Mutations in a nanobody designed against HapK

The target is the REDY-like protein HapK from Atribacterota.

Target sequence: MKQMQVIINLFNLKPGADAEEFKKWSKKVDQRTAPSQKGVYSLKVVELKKNDKGVNYQFAEIIKVLSNEAWEEALKTDEMIEVVKQWGKWGDSSSLVSWYGDLF

Starting nanobody, numbered sequentially along the chain: QVQLQESGGGLVQAGGSLRLSCAVSGIDFSFSIFYWYRQAPGKQRELVAIIWRKGNTDYADSAKGRFTISRDNTKNTVYLQMDNLKPEDTAVYYCNAYDGEEAYWGQGTQVTVSS

A model of the two together, with the target as the first chain:
Amino acid sequence: MKQMQVIINLFNLKPGADAEEFKKWSKKVDQRTAPSQKGVYSLKVVELKKNDKGVNYQFAEIIKVLSNEAWEEALKTDEMIEVVKQWGKWGDSSSLVSWYGDLF
Amino acid sequence: QVQLQESGGGLVQAGGSLRLSCAVSGIDFSFSIFYWYRQAPGKQRELVAIIWRKGNTDYADSAKGRFTISRDNTKNTVYLQMDNLKPEDTAVYYCNAYDGEEAYWGQGTQVTVSS
């Protein structure tokens, strides 16, 4: 079976950012470009709904990759550098929390 | 409906070559990762080769230097060129795809390498 690691990113958008514009960009650009990189199986973004604990993030990004090393190499490509730059139009980088884990 | 149809298998003498094809329909070919697996009688299915979405490749140690996976996005077809075949390459070869949502398997094509 294929080896797989998972990266989970939680984040908010900047105050006043257009969430519908972000979602369209994410679907057409981020979710197509990241999986095109070697060692990246998929990138999906979830718009998070209200939870019962009052701690809210707007979005979760779930990235399935061959390894953390493969993801690090993907992020160094010119295409991904540009995608991360574009994400910064809407994304609040100070809110970003990342988790790395093994799919079992 | 998704279809992966392998062809090109057969009987070949040791040292010979075969080219397997996998015709693909019903999925986004250009956004799919493709694999060749093989299974010999009494053994577990094993990975032979991977071709990533942009055409980068990886190979099992047993295939390196002898086998070449390739893809043709205009024909929606994946290939496995197998050179310098050995009796231990005898197996059913399976095409496999991942489109970002689901995995799909072909029916397999038999490769038999006589000594």
């Amino acid at each position: 079976m294929k080896q797989m690691q998972v990266i989970i990113n939680l984040f908010n958008l900047k105050p006043g950012a257009d969430a519908e514009e972000f979602k369209k960009w994410s679907k057409k650009v981020d979710q197509r470009t990241a999986p095109s990189q070697k060692g990246v199986y998929s990138l999906k973004v979830v718009e998070l709904k209200k939870n019962d604990k009052g701690v809210n993030y707007q979005f979760a990004e779930i990235i399935k990759v061959l390894s953390n090393e493969a993801w690090e190499e993907a992020l160094k490509t010119d295409e991904m550098i540009e995608v991360v730059k574009q994400w910064g139009k809407w994304g609040d980088s100070s809110s970003l929390v990342s988790w790395y884990g093994d799919l079992f | 409906q998704v279809q992966l149809q392998e062809s090109g298998g057969g009987l070949v003498q040791a040292g010979g070559s075969l080219r397997l094809s996998c015709a693909v329909s019903g999925i986004d070919f250009s956004f799919s990762i493709f694999y060749w697996y093989r299974q010999a009688p009494g053994k577990q299915r094993e990975l032979v080769a991977i071709i990533w979405r942009k055409g980068n490749t990886d190979y099992a140690d047993s295939a390196k230097g002898r086998f070449t996976i390739s893809r043709d996005n205009t024909k929606n077809t994946v290939y496995l060129q197998m050179d310098n075949l050995k009796p231990e390459d005898t197996a059913v070869y399976y095409c496999n795809a991942y489109d970002g949502e689901e995995a799909y398997w072909g029916q397999g094509t038999q490769v038999t390498v006589s000594s």

Nothing here was assayed; all structures and effects on binding are model predictions.

Mutant 1. F31S/R53M moves predicted binding sharply downward. In the starting nanobody, our first working design, F31 of CDR1 packs against target R32 and P35. R53 of CDR2 lies against target P35 and S36 and hydrogen-bonds to the backbone of P35, V40 and Y41. Serine lacks the ring and methionine the hydrogen-bond donors, so either could be responsible. The model cannot place the mutant reliably, and both mutations are dropped.

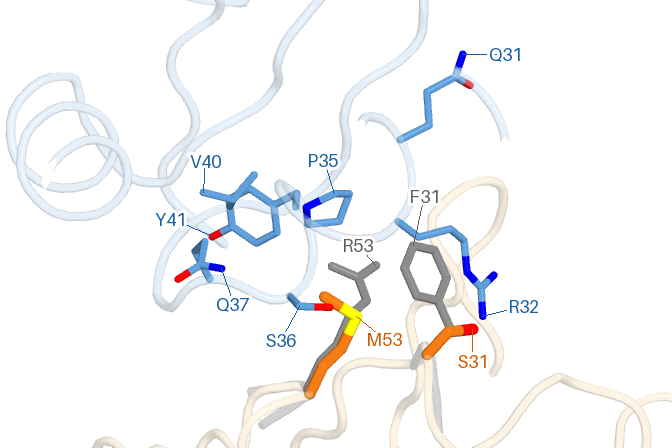
F31S/R53M overlaid on the earlier pose near target R32, P35, V40 and Y41, with old side chains gray, new ones orange and target residues blue. Here and below, any dashes link polar atoms that lie close in one sampled model; the text goes by what most predictions agree on, which may be fewer bonds.

Mutant 2. For F31L/G100D, the short version is likely worse binding. Leucine fails to keep the ring's contacts with target R32 and P35. In CDR3, where glycine only grazed the target, D100 forms a salt bridge with target K44. However, nanobody E101 loses its bridge to that same lysine, and nanobody D28 loses its bridge to R32. The new ion pair appears merely to replace an old one. Neither mutation is kept.

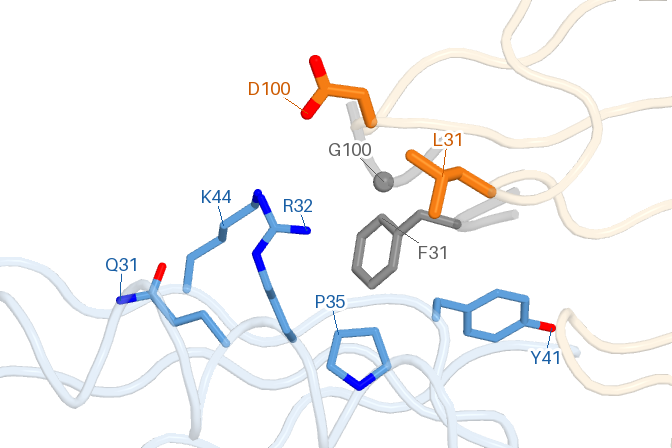
F31L/G100D with target R32, P35, Y41 and K44.

Mutant 3. Predicted affinity after R53P is greatly reduced, and no reliable pose emerges. Proline cannot reach the target backbone or donate hydrogen bonds as arginine does, and it may also distort CDR2. R53 stays.

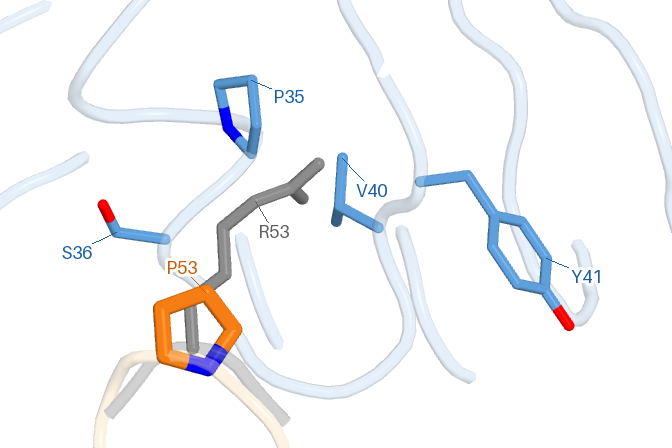
R53P overlaid on the earlier pose beside target P35, S36, V40 and Y41.

Mutant 4. With F31G, modelled binding falls steeply. Removing the side chain removes the packing on target R32 and P35. The nanobody's D28 also loses its bridge to R32, and its R53 loses contact with target S36, suggesting that the ring steadies neighbouring interactions. F31 stays.

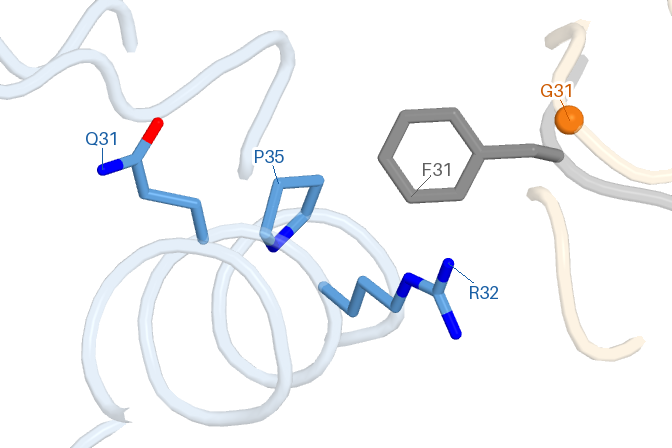
F31G with target Q31, R32 and P35.

Mutant 5. F31Q, in short, likely binds far worse. Glutamine makes no lasting contact with the target, and the bridge from nanobody D28 to target R32 again disappears. A flexible polar chain seems a poor substitute for a flat ring against proline and the arginine stem. The mutation is discarded.

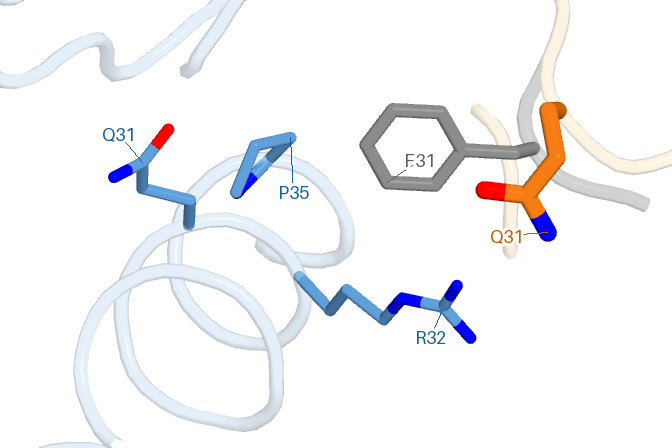
F31Q with target Q31, R32 and P35.

Mutant 6. Affinity after F31L/Y98R is predicted to be much lower, and the pose is uncertain. Besides giving up the F31 ring, this mutant removes the CDR3 tyrosine that packs on target Y41 and puts a positive charge near target K2. The two effects cannot be separated, and the working design stands.

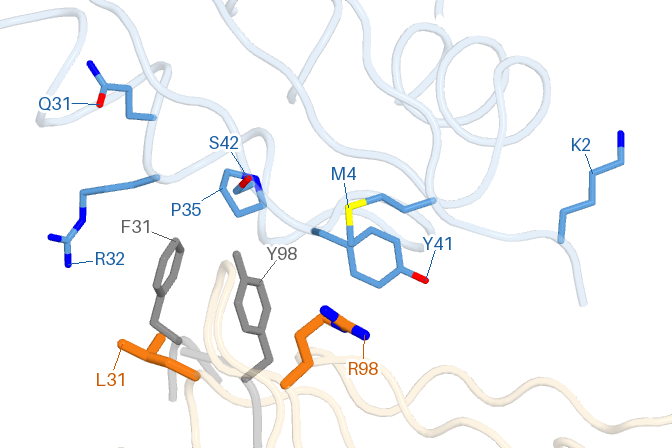
F31L/Y98R with target K2, R32, P35 and Y41.

Mutant 7. E101F sends computed binding far downward. The CDR3 glutamate forms a salt bridge with target K44, which phenylalanine cannot do. With no dependable pose, it is unclear whether the lost charge or the added bulk matters more. E101 is retained.

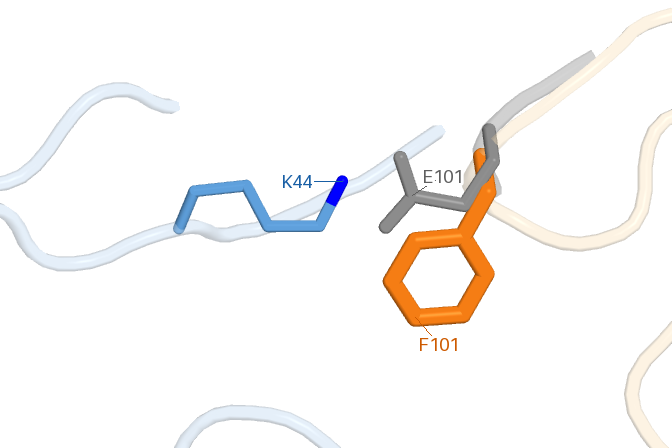
E101F beside target K44.

Mutant 8. The forecast for F31I is much weaker binding, with no trustworthy pose. Isoleucine is hydrophobic but branched, so the patch at target R32 and P35 seems to need the shape of the ring as well as its nonpolar character. F31 remains.

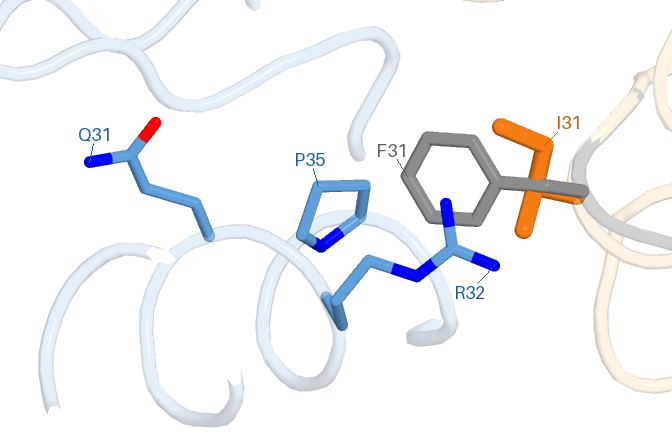
F31I overlaid on the earlier pose near target Q31, R32 and P35.

Mutant 9. Predicted affinity after D28E is improved. This CDR1 position forms a salt bridge with target R32 both before and after, so the contacts alone do not explain the gain. The extra methylene may let the carboxylate meet the arginine with less strain. D28E enters the working design.

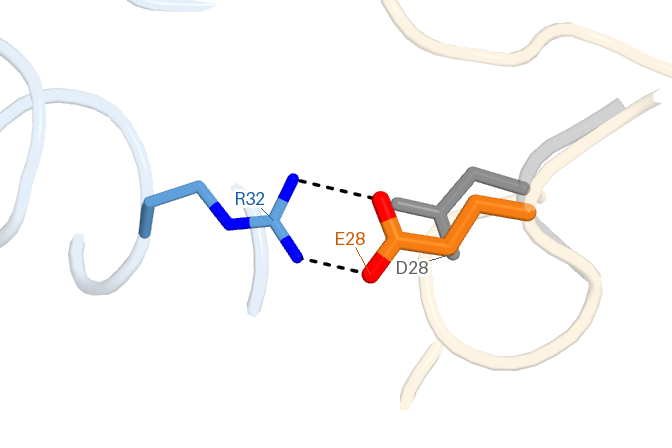
D28E beside target R32.

Mutant 10. Y35Q shifts predicted binding in neither direction. The tyrosine, at the end of CDR1, packs on and hydrogen-bonds to target K2, whereas glutamine only brushes target Y41. Those tyrosine contacts apparently contribute little at this stage. With nothing gained, Y35 stays.

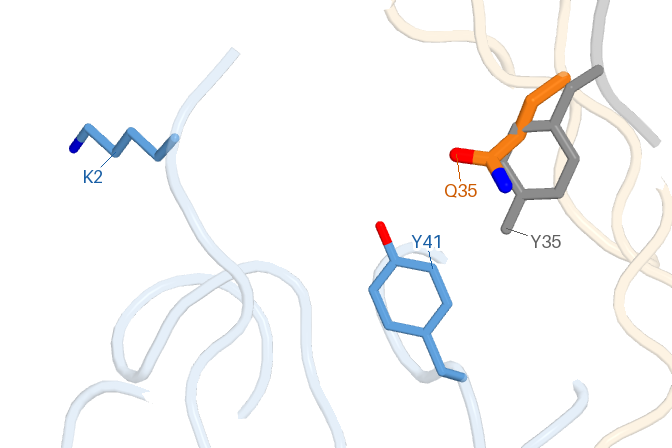
Y35Q with target K2 and Y41.

Mutant 11. Y98V, briefly put, likely binds far worse, and the model finds no convincing placement. Valine is probably too short to replace the tyrosine's packing against target Y41. The mutation is not carried forward.

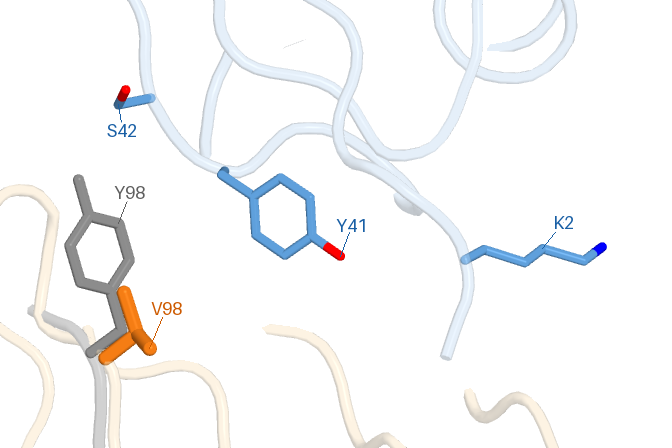
Y98V with target K2, Y41 and S42.

Mutant 12. Modelled affinity after K54Y/Y98W is sharply reduced, and the pose is unreliable. K54 in CDR2 rests on target S36 and forms a salt bridge with target E79, a pairing that tyrosine cannot supply. Tryptophan keeps position 98 aromatic but may be too large beside target Y41. Either could account for the loss, and both are dropped.

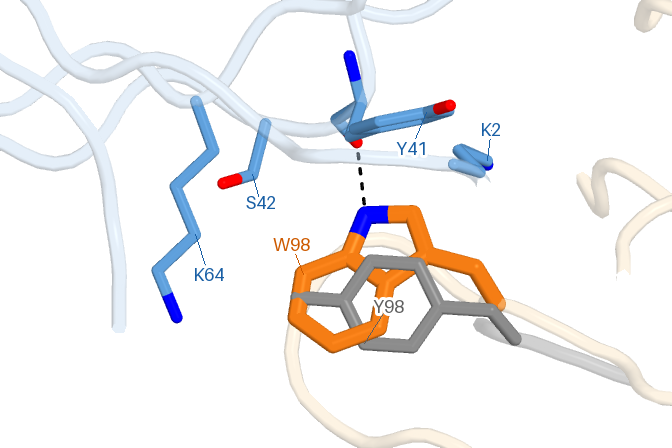
Y98W with target K2, Y41, S42 and K64.

Mutant 13. N56D moves computed binding upward. This CDR2 residue packs against target K38 whether it is asparagine or aspartate. No new salt bridge appears, but a negative charge of similar shape plausibly suits the lysine, which already pairs with nanobody D58. N56D joins D28E in the working design.

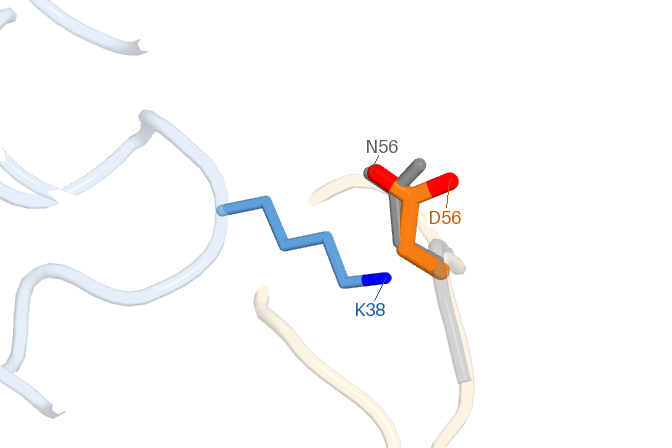
N56D beside target K38.

Mutant 14. For S30G/A103E, the short answer is likely no change in binding. Position 30 in CDR1 has no steady target contact as either residue. In CDR3, E103 gains a salt bridge to target K2 that alanine lacked, yet this brings no clear overall benefit. The pair is set aside.

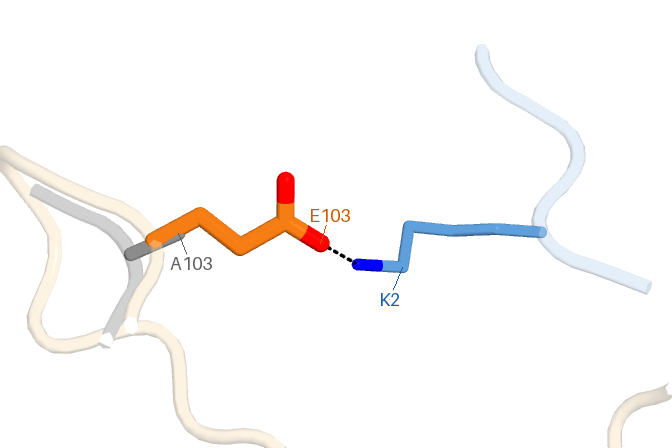
A103E beside target K2.

Mutant 15. Affinity after A103E alone is predicted to be about the same. This time the glutamate, like the alanine, makes no persistent contact, so its bridge to target K2 seems to depend on context. The working design is unchanged.

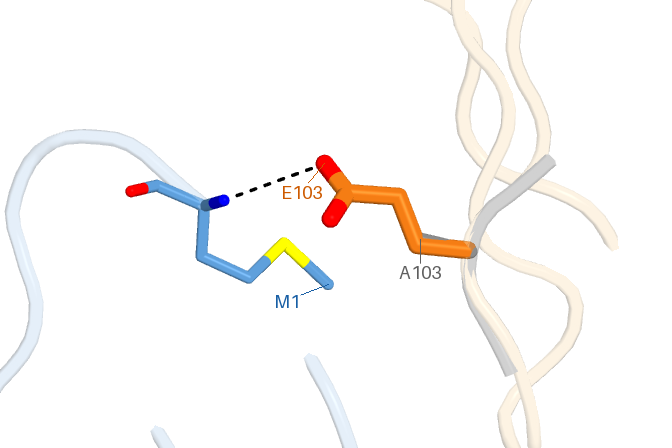
A103E near target M1.

Mutant 16. With S32T/A103E, predicted binding rises. E103 packs against target K2 and forms a salt bridge with it. Three other nanobody residues also engage that lysine: framework Y37 and CDR3 N96 by hydrogen bonds, and Y98 by packing. Position 32 in CDR1 has no steady target contact before or after. Since A103E alone was neutral, threonine may help indirectly, perhaps by adjusting the loops, but S32T is not tested by itself. Both mutations enter the working design.

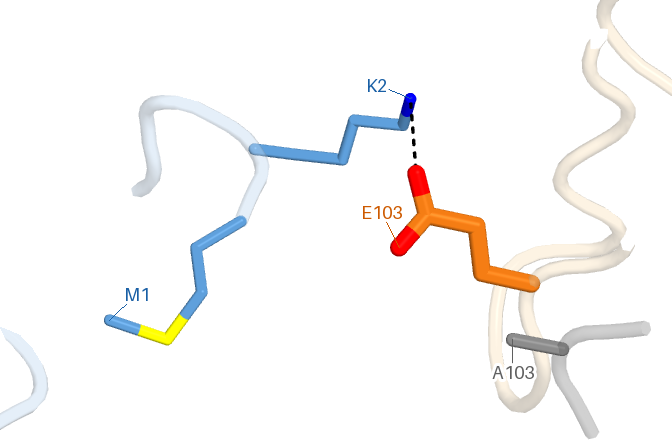
A103E with target M1 and K2.

Mutant 17. Y98R/E101R, in brief, likely binds far worse and has no dependable pose. In the working design, Y98 now packs on target K2, M4 and Y41, while E101 only skims target S42, K44 and K64. The mutant probably suffers from losing the ring, from bringing two positive charges to a lysine-rich surface, or from both. It is discarded.

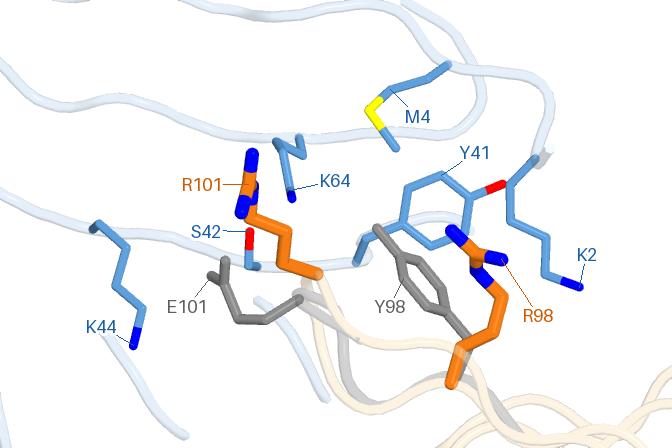
Y98R/E101R overlaid on the earlier pose near target K2, M4, Y41, K44 and K64.

Mutant 18. Expected affinity after R53T/K54L is greatly reduced, and the model cannot settle on a pose. Threonine is probably too short for arginine's hydrogen bonds to the target backbone, and leucine cannot form lysine's salt bridge with target E79. Neither mutation is kept.

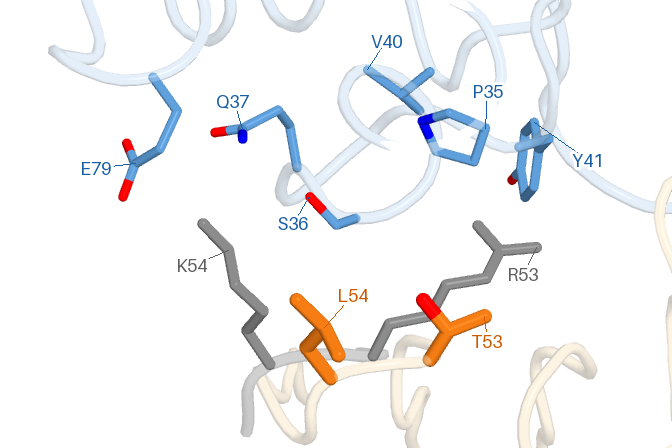
R53T/K54L overlaid on the earlier pose near target P35, S36, V40, Y41 and E79.

The best design is mutant 16, which carries D28E/S32T/N56D/A103E. It has a confidently modelled interface and is predicted to bind far better than the starting nanobody.

Final sequence: QVQLQESGGGLVQAGGSLRLSCAVSGIEFSFTIFYWYRQAPGKQRELVAIIWRKGDTDYADSAKGRFTISRDNTKNTVYLQMDNLKPEDTAVYYCNAYDGEEEYWGQGTQVTVSS

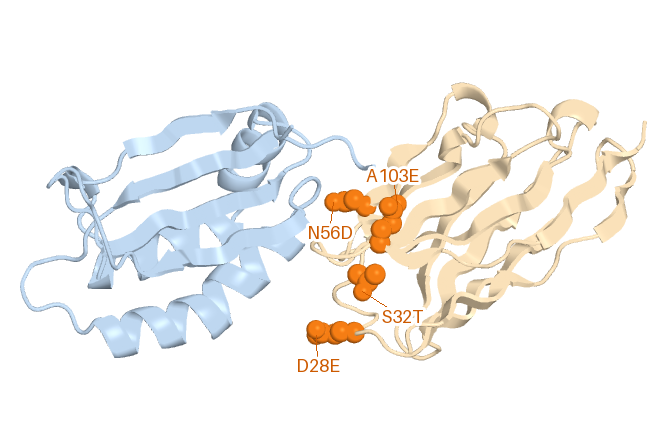
The final complex, with the target pale blue, the nanobody pale orange and side chains that differ from the start as orange spheres.

Against HapK, the predictions favor two aromatic anchors and one arginine on the nanobody. Phenylalanine at 31 covers target R32 and P35, tyrosine at 98 covers target K2, M4 and Y41, and arginine at 53 hydrogen-bonds to the target backbone at P35, V40 and Y41. Every mutant altering one of these is predicted to bind worse, and single substitutions confirm the sensitivity of each within the model. Nanobody I33 and W52 also pack on target Y41, although neither was varied.

Around this core, the predictions favor acidic side chains facing the target's basic ones: E28 at target R32, D56 and D58 at target K38, and E103, in company with T32, at target K2. E101 near target K44 is worth retaining, although its salt bridge is absent from the final model. The charges reverse at target E79, which pairs with nanobody K54, a residue changed only in double mutants.

The models argue against smaller or nonaromatic anchors, replacing R53, and positive charges in CDR3 near the target's lysines, though those charges were only tried along with the loss of Y98. They favor conservative changes around an intact core, and show that an added salt bridge does not by itself ensure better predicted binding.